The target is a response regulator from Halobacteria.

Target sequence: MSDVPTVLIVDDEHAITNLHARWLEDSYNIKKAYNGTEALEQIDEAVDIVLLDRRMPDHSGKEVLEEIRNRELDCRVAMVTAVEPDFDILELGFDDYICKPVSDPEQLHTIVSSLEIRSTYDSQLQEMLALSTKKAALENRKKADELAEHREYSNLKTKLASLRDNLSKTVEGLDNDDLRAEFQDRNTARSKLVQSSEQNNGSESPN

Starting antibody Fv, numbered sequentially along each chain: VH: QVQLVQSGAEVKKPGASVKVSCKAFGYTFTSYSLHWVRQAPGQGLEWVGWIIPYDGETNYAQKFQGRVTMTRDTSISTAYMELSRLRSDDTAVYYCARLAVASDWEDIWGQGTMVTVSS VL: DIQMTQSPSSVSASVGDRVTIACRASESVSNYLNWYQQRPGKAPQLLIYAASYSHSGVPSRFSGSGSGTDFTLTINSLQPEDFATYYCQQQYMMTPTFGGGTKLEIK

In silico complex, binder last:
């Protein structure tokens, strides 16, 4: 089976939605919704990326975005809209923004590729936090010579090193603005969780 | 300024074909769908079809399937609608339009092209 | 195709009057309903989109309401320039369709 990302395109303009789908379908699994109700019916854990218009008569793009976040879905959302950015974008939880008209396929491919990279980064970060918690629990309960002889501890250290290397390479694939936003919003919250877990050293909890 | 400018009036006999042109000014022709809508004298508006100028994809009202062909020439920002096997009830003003949707509310209509079909 | 039925087909009214025009869809079109004004010899012009939102430059005396299958255009305090034909149009389906029109005539 392909690990190709699934992209949901949401826009009430049928012809342009179909055109955007044709631009992306050779590279991604494409779903289409022509209104907010269809979008909310199709959004689930299988959808990795949503390209979302702000204005739709039944459910606005803002309402769809809020519902995605209320469902705690991991998908990344780019707004693709004729509505020019205003200060209200500071309150919206989207990951990227592009103004219509989208003149060529490369604009859409660039946005989707950037969001794909960021999604991969988040998944690896979560795994690293979980393994770091397990590592801390073992180190608080075992002596150094016991840890050094244990194959499972050695495998854990190797996996953590691999994740750190992959996260470093993923960061190199993002531009500076994306990097700052991603690290501030996600790393800080997750790093605080890991630090709090390590400070409470009476527990053998897995993640 | 954004506008759509259509070709002039046509008089045709039954059984002939007509080709109406629609030239776009002031916006990116390939980035929006373009619709054709007709209006017979004293009658209402009737949708004929749309074309996507970027790649030429079309969608026609079922009533016109097999008789209408919509094309475009992107080098001159011009769309065309050809209607074949004309009948007297094809007598109408034919409009090209960029129809508003909620996501893109610009509404732009050509001036219309009168096509008269008479024996 | 979704059929759009307008009523009345014509109405006679005076400047200053209030007029209400109805539009019924054969199936639900949610809020995907536009209203157009067409003056004699001119192309149609958008008045209302998404059932109730005014297009740019449209006077506040025009308002739209409804959802699903039943929609209404209301014109408060008619002005001389409002004597025209009005069309509803759905854009819920890929094949947009128009109502039959309502001709508003001066009494």
């Amino acid at each position: 089976m392909s690990d190709v990302p699934t992209v949901l395109i949401v826009d009430d303009e049928h012809a342009i939605t179909n055109l955007h789908a044709r631009w992306l379908e050779d590279s991604y699994n494409i779903k289409k919704a022509y209104n907010g109700t269809e979008a909310l019916e199709q959004i689930d854990e299988a959808v990795d990326i949503v390209l979302l218009d702000r204005r739709m008569p039944d459910h606005s793009g803002k309402e769809v975005l809020e519902e995605i976040r209320n469902r705690e879905l991991d998908c990344r959302v780019a707004m693709v809209t004729a509505v020019e950015p205003d200060f209200d974008i500071l309150e919206l939880g989207f990951d990227d923004y592009i103004c219509k008209p989208v003149s060529d396929p490369e604009q859409l491919h660039t946005i989707v590729s950037s969001l794909e990279i960021r999604s991969t980064y988040d998944s690896q970060l979560q795994e690293m936090l979980a393994l770091s918690t397990k590592k801390a629990a073992l180190e608080n309960r075992k002596k150094a010579d016991e840890l050094a002889e244990h194959r499972e501890y050695s495998n854990l250290k190797t996996k953590l090193a691999s994740l750190r290397d992959n996260l470093s390479k993923t960061v190199e694939g993002l531009d500076n603005d994306d990097l700052r936003a991603e690290f501030q919003d996600r790393n800080t919250a997750r790093s605080k969780l890991v630090q709090s877990s390590e400070q409470n050293n009476g527990s053998e909890s897995p993640n | 300024q954004v506008q759509l400018v259509q070709s002039g009036a046509e008089v045709k006999k039954p059984g002939a074909s007509v080709k109406v042109s629609c030239k776009a000014f002031g916006y990116t022709f390939t980035s929006y769908s373009l619709h054709w809508v007709r209006q017979a004298p004293g009658q209402g508006l009737e949708w004929v079809g749309w074309i996507i100028p970027y790649d030429g994809e079309t969608n026609y009202a079922q009533k016109f399937q097999g008789r209408v062909t919509m094309t475009r020439d992107t080098s001159i920002s011009t769309a065309y609608m050809e209607l074949s096997r004309l009948r007297s009830d094809d007598t109408a003003v034919y409009y090209c339009a960029r129809l508003a949707v909620a996501s893109d509310w610009e509404d732009i209509w050509g001036q219309g092209t009168m096509v008269t079909v008479s024996s | 195709d979704i059929q759009m039925t307008q009523s009345p087909s014509s109405v006679s009214a005076s400047v200053g009057d209030r007029v209400t025009i109805a539009c019924r869809a054969s199936e639900s079109v949610s809020n995907y309903l536009n209203w157009y004004q067409q003056r004699p010899g001119k192309a149609p012009q958008l008045l209302i989109y998404a059932a109730s939102y005014s297009h740019s430059g449209v006077p506040s005396r025009f308002s739209g309401s409804g959802s699903g299958t039943d929609f209404t255009l209301t014109i408060n305090s008619l002005q001389p320039e409002d004597f025209a034909t009005y069309y509803c149009q759905q854009q819920y389906m890929m094949t947009p369709t128009f109502g039959g029109g309502t001709k508003l005539e001066i009494k």

All structures and effects on binding described here are computed predictions, not laboratory measurements.

## Trial 1: light-chain Y92Q

The light-chain mutation Y92Q comes out far behind the starting design in the prediction. Tyr92, in CDR-L3, hydrogen-bonds through its backbone to target His14, and with glutamine the antibody cannot be placed reliably. Glutamine offers the same backbone, so that bond alone does not explain the loss.

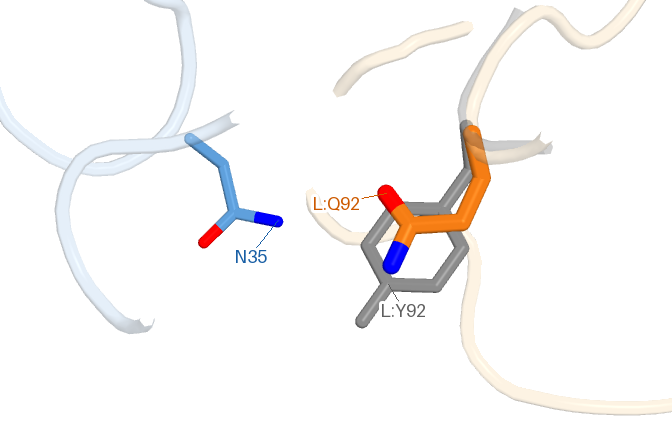
Light-chain Y92Q laid onto the earlier pose near target Asn35, with the old side chain gray, the new one orange and the target blue. Dashes in these pictures mark polar contacts in a single prediction; the text counts only contacts that most of the models share.

## Trial 2: heavy-chain S103R

With heavy-chain S103R, the prediction falls far behind the start. Ser103, in CDR-H3, hydrogen-bonds to target Asp11 and Asp12 and rests against Asp53. Arginine might seem suited to this acidic cluster, yet no dependable binding mode emerges, probably because the site has too little room.

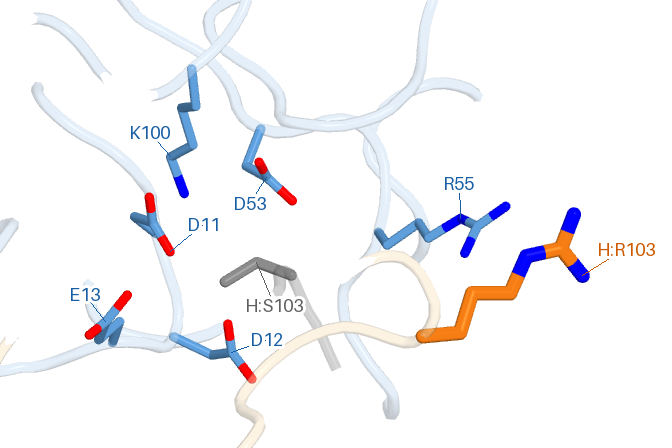
Heavy-chain S103R laid onto the earlier pose among target Asp11, Asp12, Asp53 and Lys100.

## Trial 3: light-chain S30Y

Light-chain S30Y, in CDR-L1, lands far behind the start. The serine only grazes target Asp58, and tyrosine leaves the modelled complex uncertain. With so little contact to lose, the cost may come from accommodating a large ring.

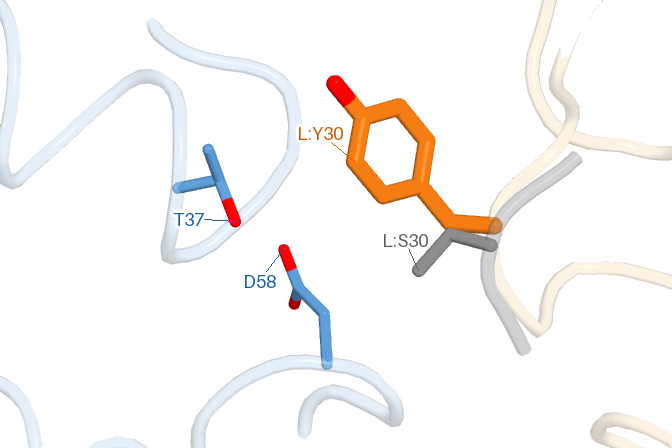
Light-chain S30Y beside target Thr37 and Asp58.

## Trial 4: light-chain Y32L

The prediction puts light-chain Y32L far behind the start. This CDR-L1 tyrosine lies against target Asp12, Asn35, Pro57 and Asp58, and hydrogen-bonds to Asp58. Leucine gives no reliable placement, perhaps because a branched hydrocarbon is a poor match for this largely polar patch.

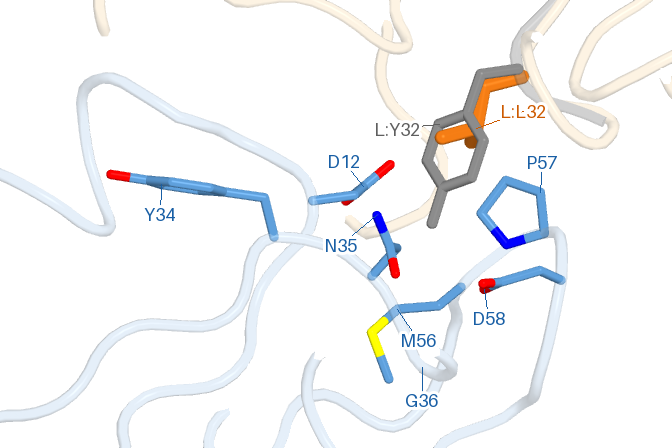
Light-chain Y32L on the earlier pose, with target Asp12, Asn35, Pro57 and Asp58.

## Trial 5: heavy-chain W105Q

Heavy-chain W105Q comes out far behind the start. The CDR-H3 tryptophan leans on target Arg55, whereas the glutamine variant finds no settled position. A broad aromatic face is a good partner for arginine, and a small amide presumably cannot replace it.

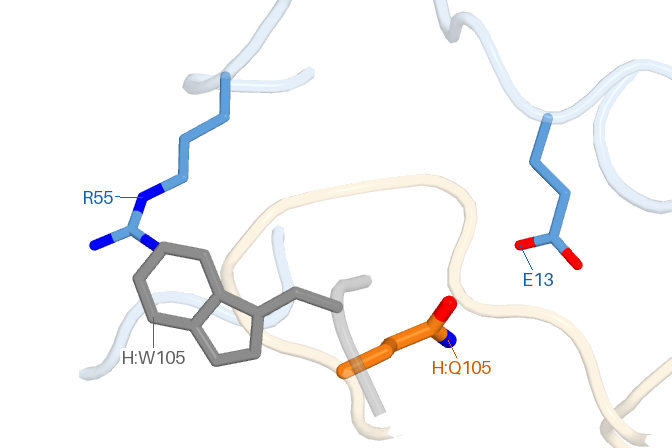
Heavy-chain W105Q on the earlier pose, near target Glu13 and Arg55.

## Trial 6: heavy-chain Y32A and S103R

Together, heavy-chain Y32A and S103R fall far behind the start. Alanine removes the CDR-H1 ring that meets target Pro101, arginine replaces the serine bonded to target Asp11 and Asp12, and the complex becomes uncertain. S103R is already damaging alone, so the effect of Y32A cannot be separated.

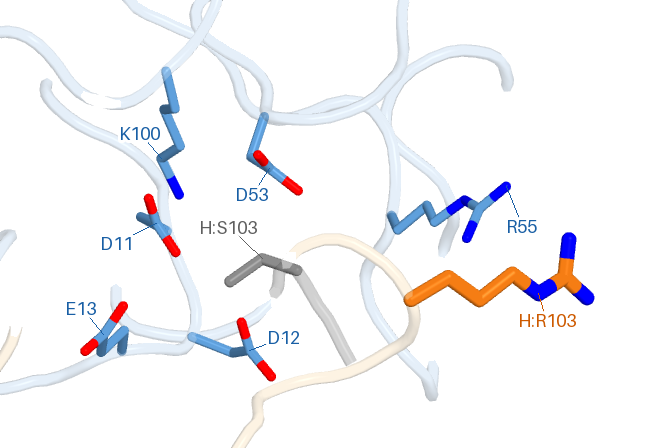
Heavy-chain S103R from the double mutant, laid onto the earlier pose near target Asp11, Asp12 and Asp53.

## Trial 7: light-chain Y32A

Light-chain Y32A ends up far behind the start in the prediction. Alanine has neither the ring that covers the patch around target Pro57 nor the hydroxyl to bond with Asp58, and no trustworthy arrangement results. In this design, nothing appears to compensate for their removal.

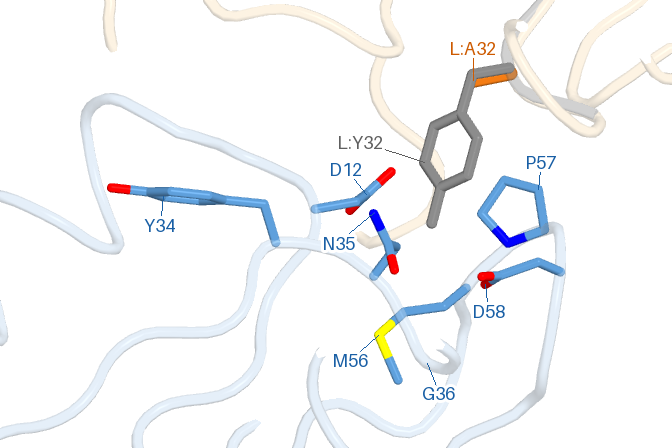
Light-chain Y32A on the earlier pose, facing target Asn35, Pro57 and Asp58.

## Trial 8: light-chain M93S

Light-chain M93S comes out ahead of the start and becomes the best design so far. At this CDR-L3 position, methionine and serine both merely brush target His14. Elsewhere, heavy-chain Ser103 loses its backbone hydrogen bond to target Asp12 and its contact with Asp53. The contacts therefore do not explain the predicted gain.

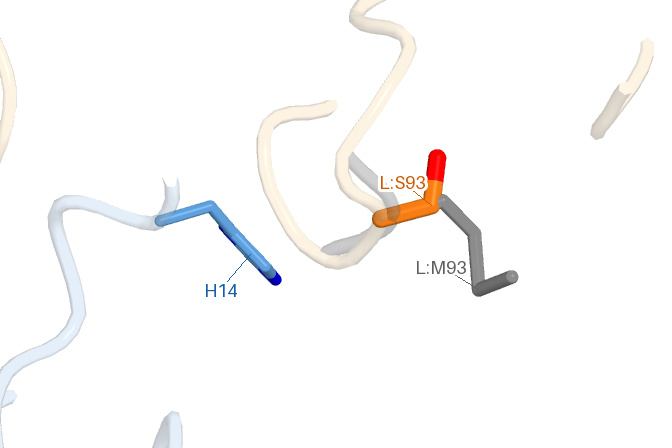
Light-chain M93S near target His14, with the old binder laid onto the new pose.

## Trial 9: heavy-chain S103Q

Adding heavy-chain S103Q puts the variant behind the best design so far. Serine here hydrogen-bonds to target Asp11, Asp12 and Lys100, while glutamine makes only glancing contact with these residues and their neighbours. Taken with the arginine result, this suggests that the site needs a polar group held close to the backbone.

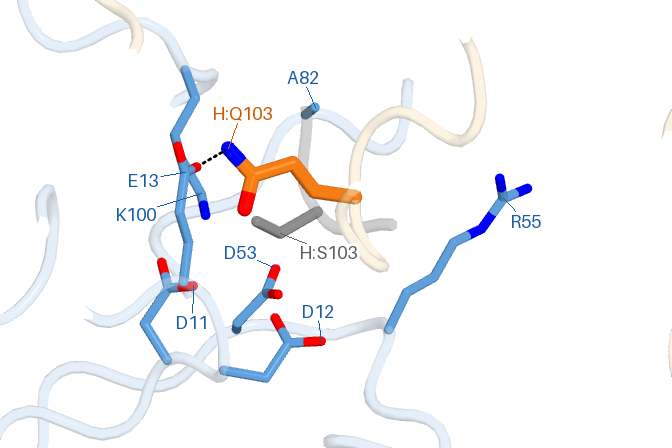
Heavy-chain S103Q among target Asp11, Asp12, Asp53, Ala82 and Lys100.

## Trial 10: light-chain Y32F

Light-chain Y32F trails far behind the best design so far. Phenylalanine keeps the ring but lacks the hydroxyl, and the antibody's placement becomes unreliable. The hydrogen bond to target Asp58 may be what makes a bulky ring acceptable in these polar surroundings.

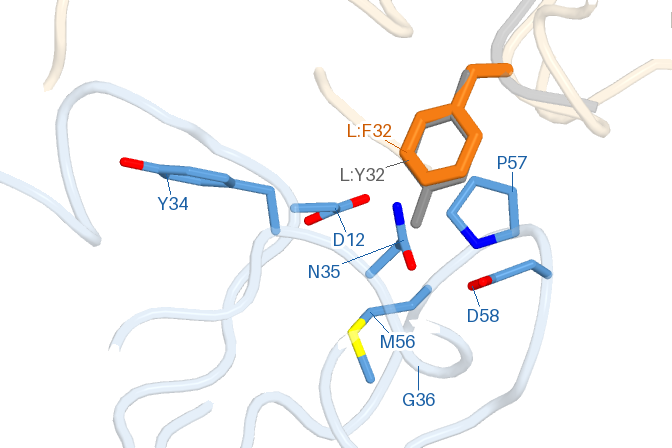
Light-chain Y32F beside target Asp12, Asn35, Pro57 and Asp58.

## Trial 11: heavy-chain S31K and light-chain Y32H

Pairing heavy-chain S31K with light-chain Y32H leaves the prediction far behind the best design so far. Lysine replaces a small CDR-H1 residue that touches target Pro101, and histidine may fail to reproduce tyrosine's bond to target Asp58. No convincing complex forms, and either mutation or both could be responsible.

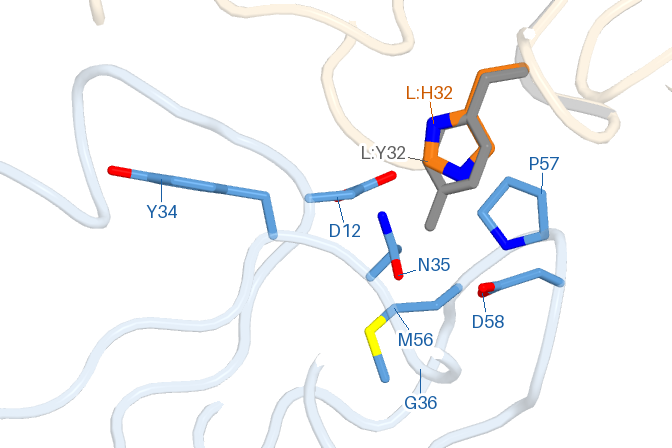
Light-chain Y32H on the earlier pose, with target Asn35, Pro57 and Asp58.

## Trial 12: light-chain M94K

Light-chain M94K comes out far behind the best design so far. Met94, in CDR-L3, rests against target His14, but the lysine variant has no well-defined position on the target. Both side chains are long and flexible, which points to the positive charge as the likely problem.

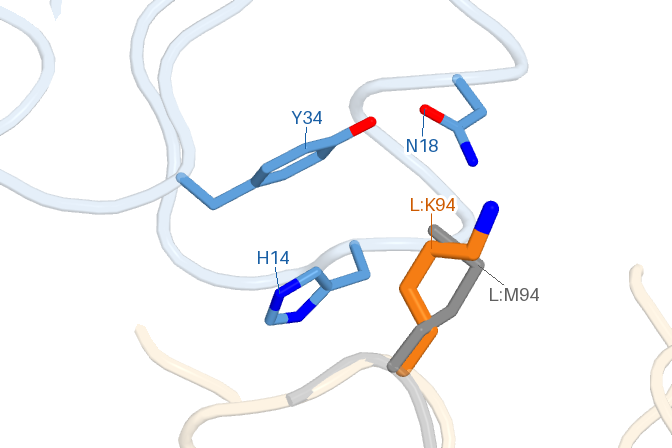
Light-chain M94K on the earlier pose, near target His14, Asn18 and Tyr34.

## Trial 13: heavy-chain D55G

The prediction places heavy-chain D55G far behind the best design so far. Asp55, in CDR-H2, forms a salt bridge with target Arg22, and with glycine the binding mode is uncertain. Losing the charge pair is a plausible cause, though glycine may also loosen the loop.

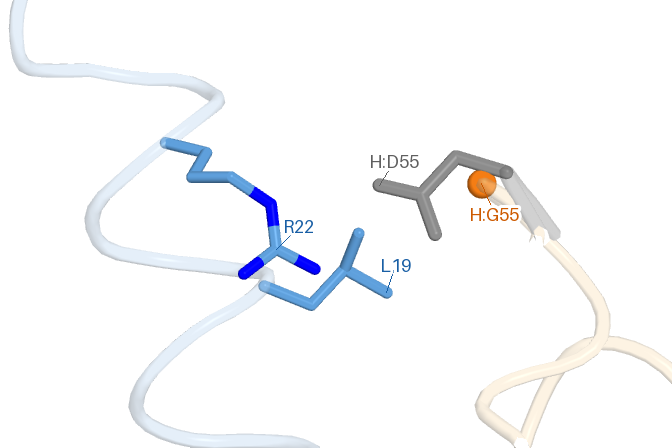
Heavy-chain D55G on the earlier pose, beside target Leu19 and Arg22.

## Trial 14: light-chain M94E

Light-chain M94E moves ahead in the prediction and joins M93S in the best design so far. Glutamate lies against target His14 just as methionine does, so no new contact accounts for the gain. The contrast with lysine suggests that the neighbourhood of this histidine prefers a negative charge.

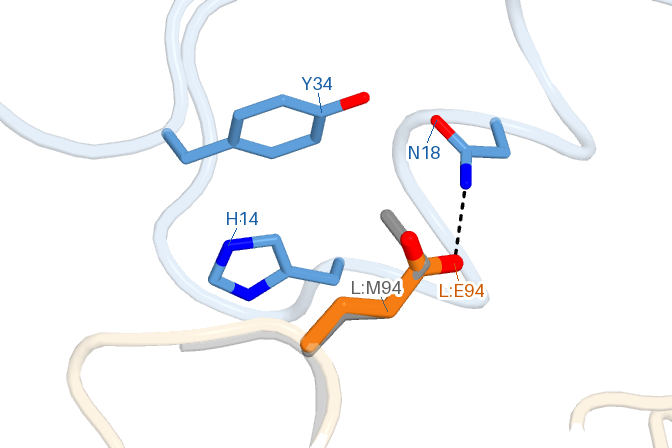
Light-chain M94E with target His14, Asn18 and Tyr34.

## Trial 15: light-chain Y92V

With light-chain Y92V, the variant drops far behind the best design so far. The backbone hydrogen bond to target His14 survives, but the antibody shifts and light-chain Tyr32 no longer rests against target Asp58. Since glutamine also fares badly, the Tyr92 side chain may help hold the light-chain loops in position.

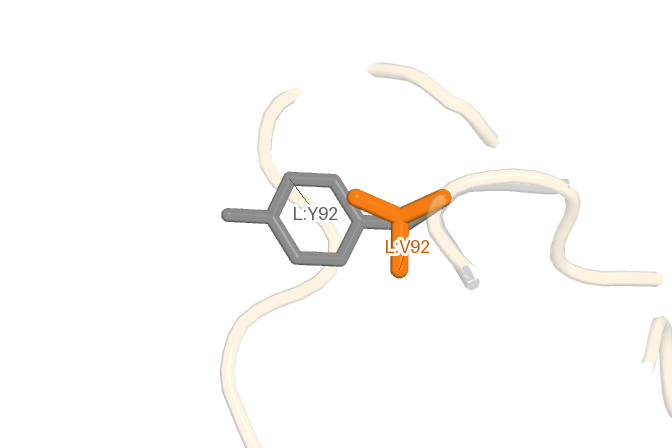
Light-chain Y92V, with the old binder laid onto the new pose and no target residue close enough to draw.

## Trial 16: heavy-chain V101T and light-chain Y32S

Heavy-chain V101T and light-chain Y32S together come out far ahead of the best design so far, and both are kept. In CDR-H3, valine sits against target Asp12 and Glu13; threonine, similar in shape but polar, keeps the Glu13 contact and hydrogen-bonds to Asp12. Heavy-chain Ala102 gains a backbone hydrogen bond to target Asp12 and contact with Met56, while heavy-chain Ser103 gains a hydrogen bond to target Asp11.

Light-chain Ser32 gives up the tyrosine's broad contacts and only skims target Pro57, and light-chain Asn31 loses its bond to that proline's backbone. A small polar residue may let CDR-H3 settle closer when threonine is there to engage target Asp12. Neither mutation is tried alone, however, so the credit belongs to the pair.

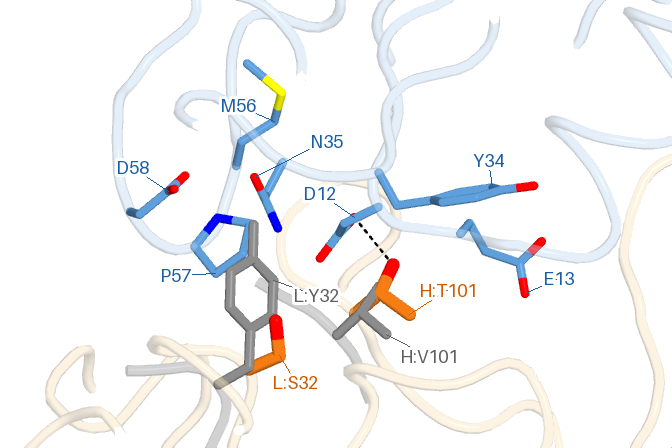
Light-chain Y32S and heavy-chain V101T with target Asp12, Glu13, Met56, Pro57 and Asp58.

## What the target wants

The best design overall carries heavy-chain V101T and light-chain Y32S, M93S and M94E. It comes out far ahead of the start, with a confidently predicted interface.

Final sequence: VH: QVQLVQSGAEVKKPGASVKVSCKAFGYTFTSYSLHWVRQAPGQGLEWVGWIIPYDGETNYAQKFQGRVTMTRDTSISTAYMELSRLRSDDTAVYYCARLATASDWEDIWGQGTMVTVSS VL: DIQMTQSPSSVSASVGDRVTIACRASESVSNSLNWYQQRPGKAPQLLIYAASYSHSGVPSRFSGSGSGTDFTLTINSLQPEDFATYYCQQQYSETPTFGGGTKLEIK

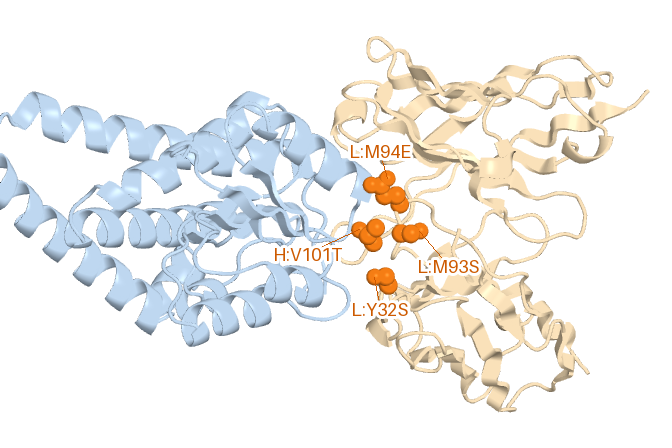
The whole final complex, with the target pale blue, the binder pale orange and side chains that differ from the start as orange spheres.

The predictions favor compact hydrogen-bonding residues against target Asp11 and Asp12: serine at heavy-chain 103, and threonine at heavy-chain 101 when paired with light-chain Ser32. While heavy-chain 101 remains valine, tyrosine is the best residue tried at light-chain 32. Around this centre, they favor aromatic heavy-chain Trp105 against target Arg55, acidic heavy-chain Asp55 opposite target Arg22, and the ring of light-chain Tyr92. Serine is preferred to methionine at light-chain 93, and glutamate suits light-chain 94, where in the final model it touches target His14 and hydrogen-bonds to Asn18.

The changes to avoid, by these predictions, are long side chains at heavy-chain 103, a bulky ring at light-chain 30, a positive charge at light-chain 94, and removal of the tryptophan or aspartate that partners a target arginine.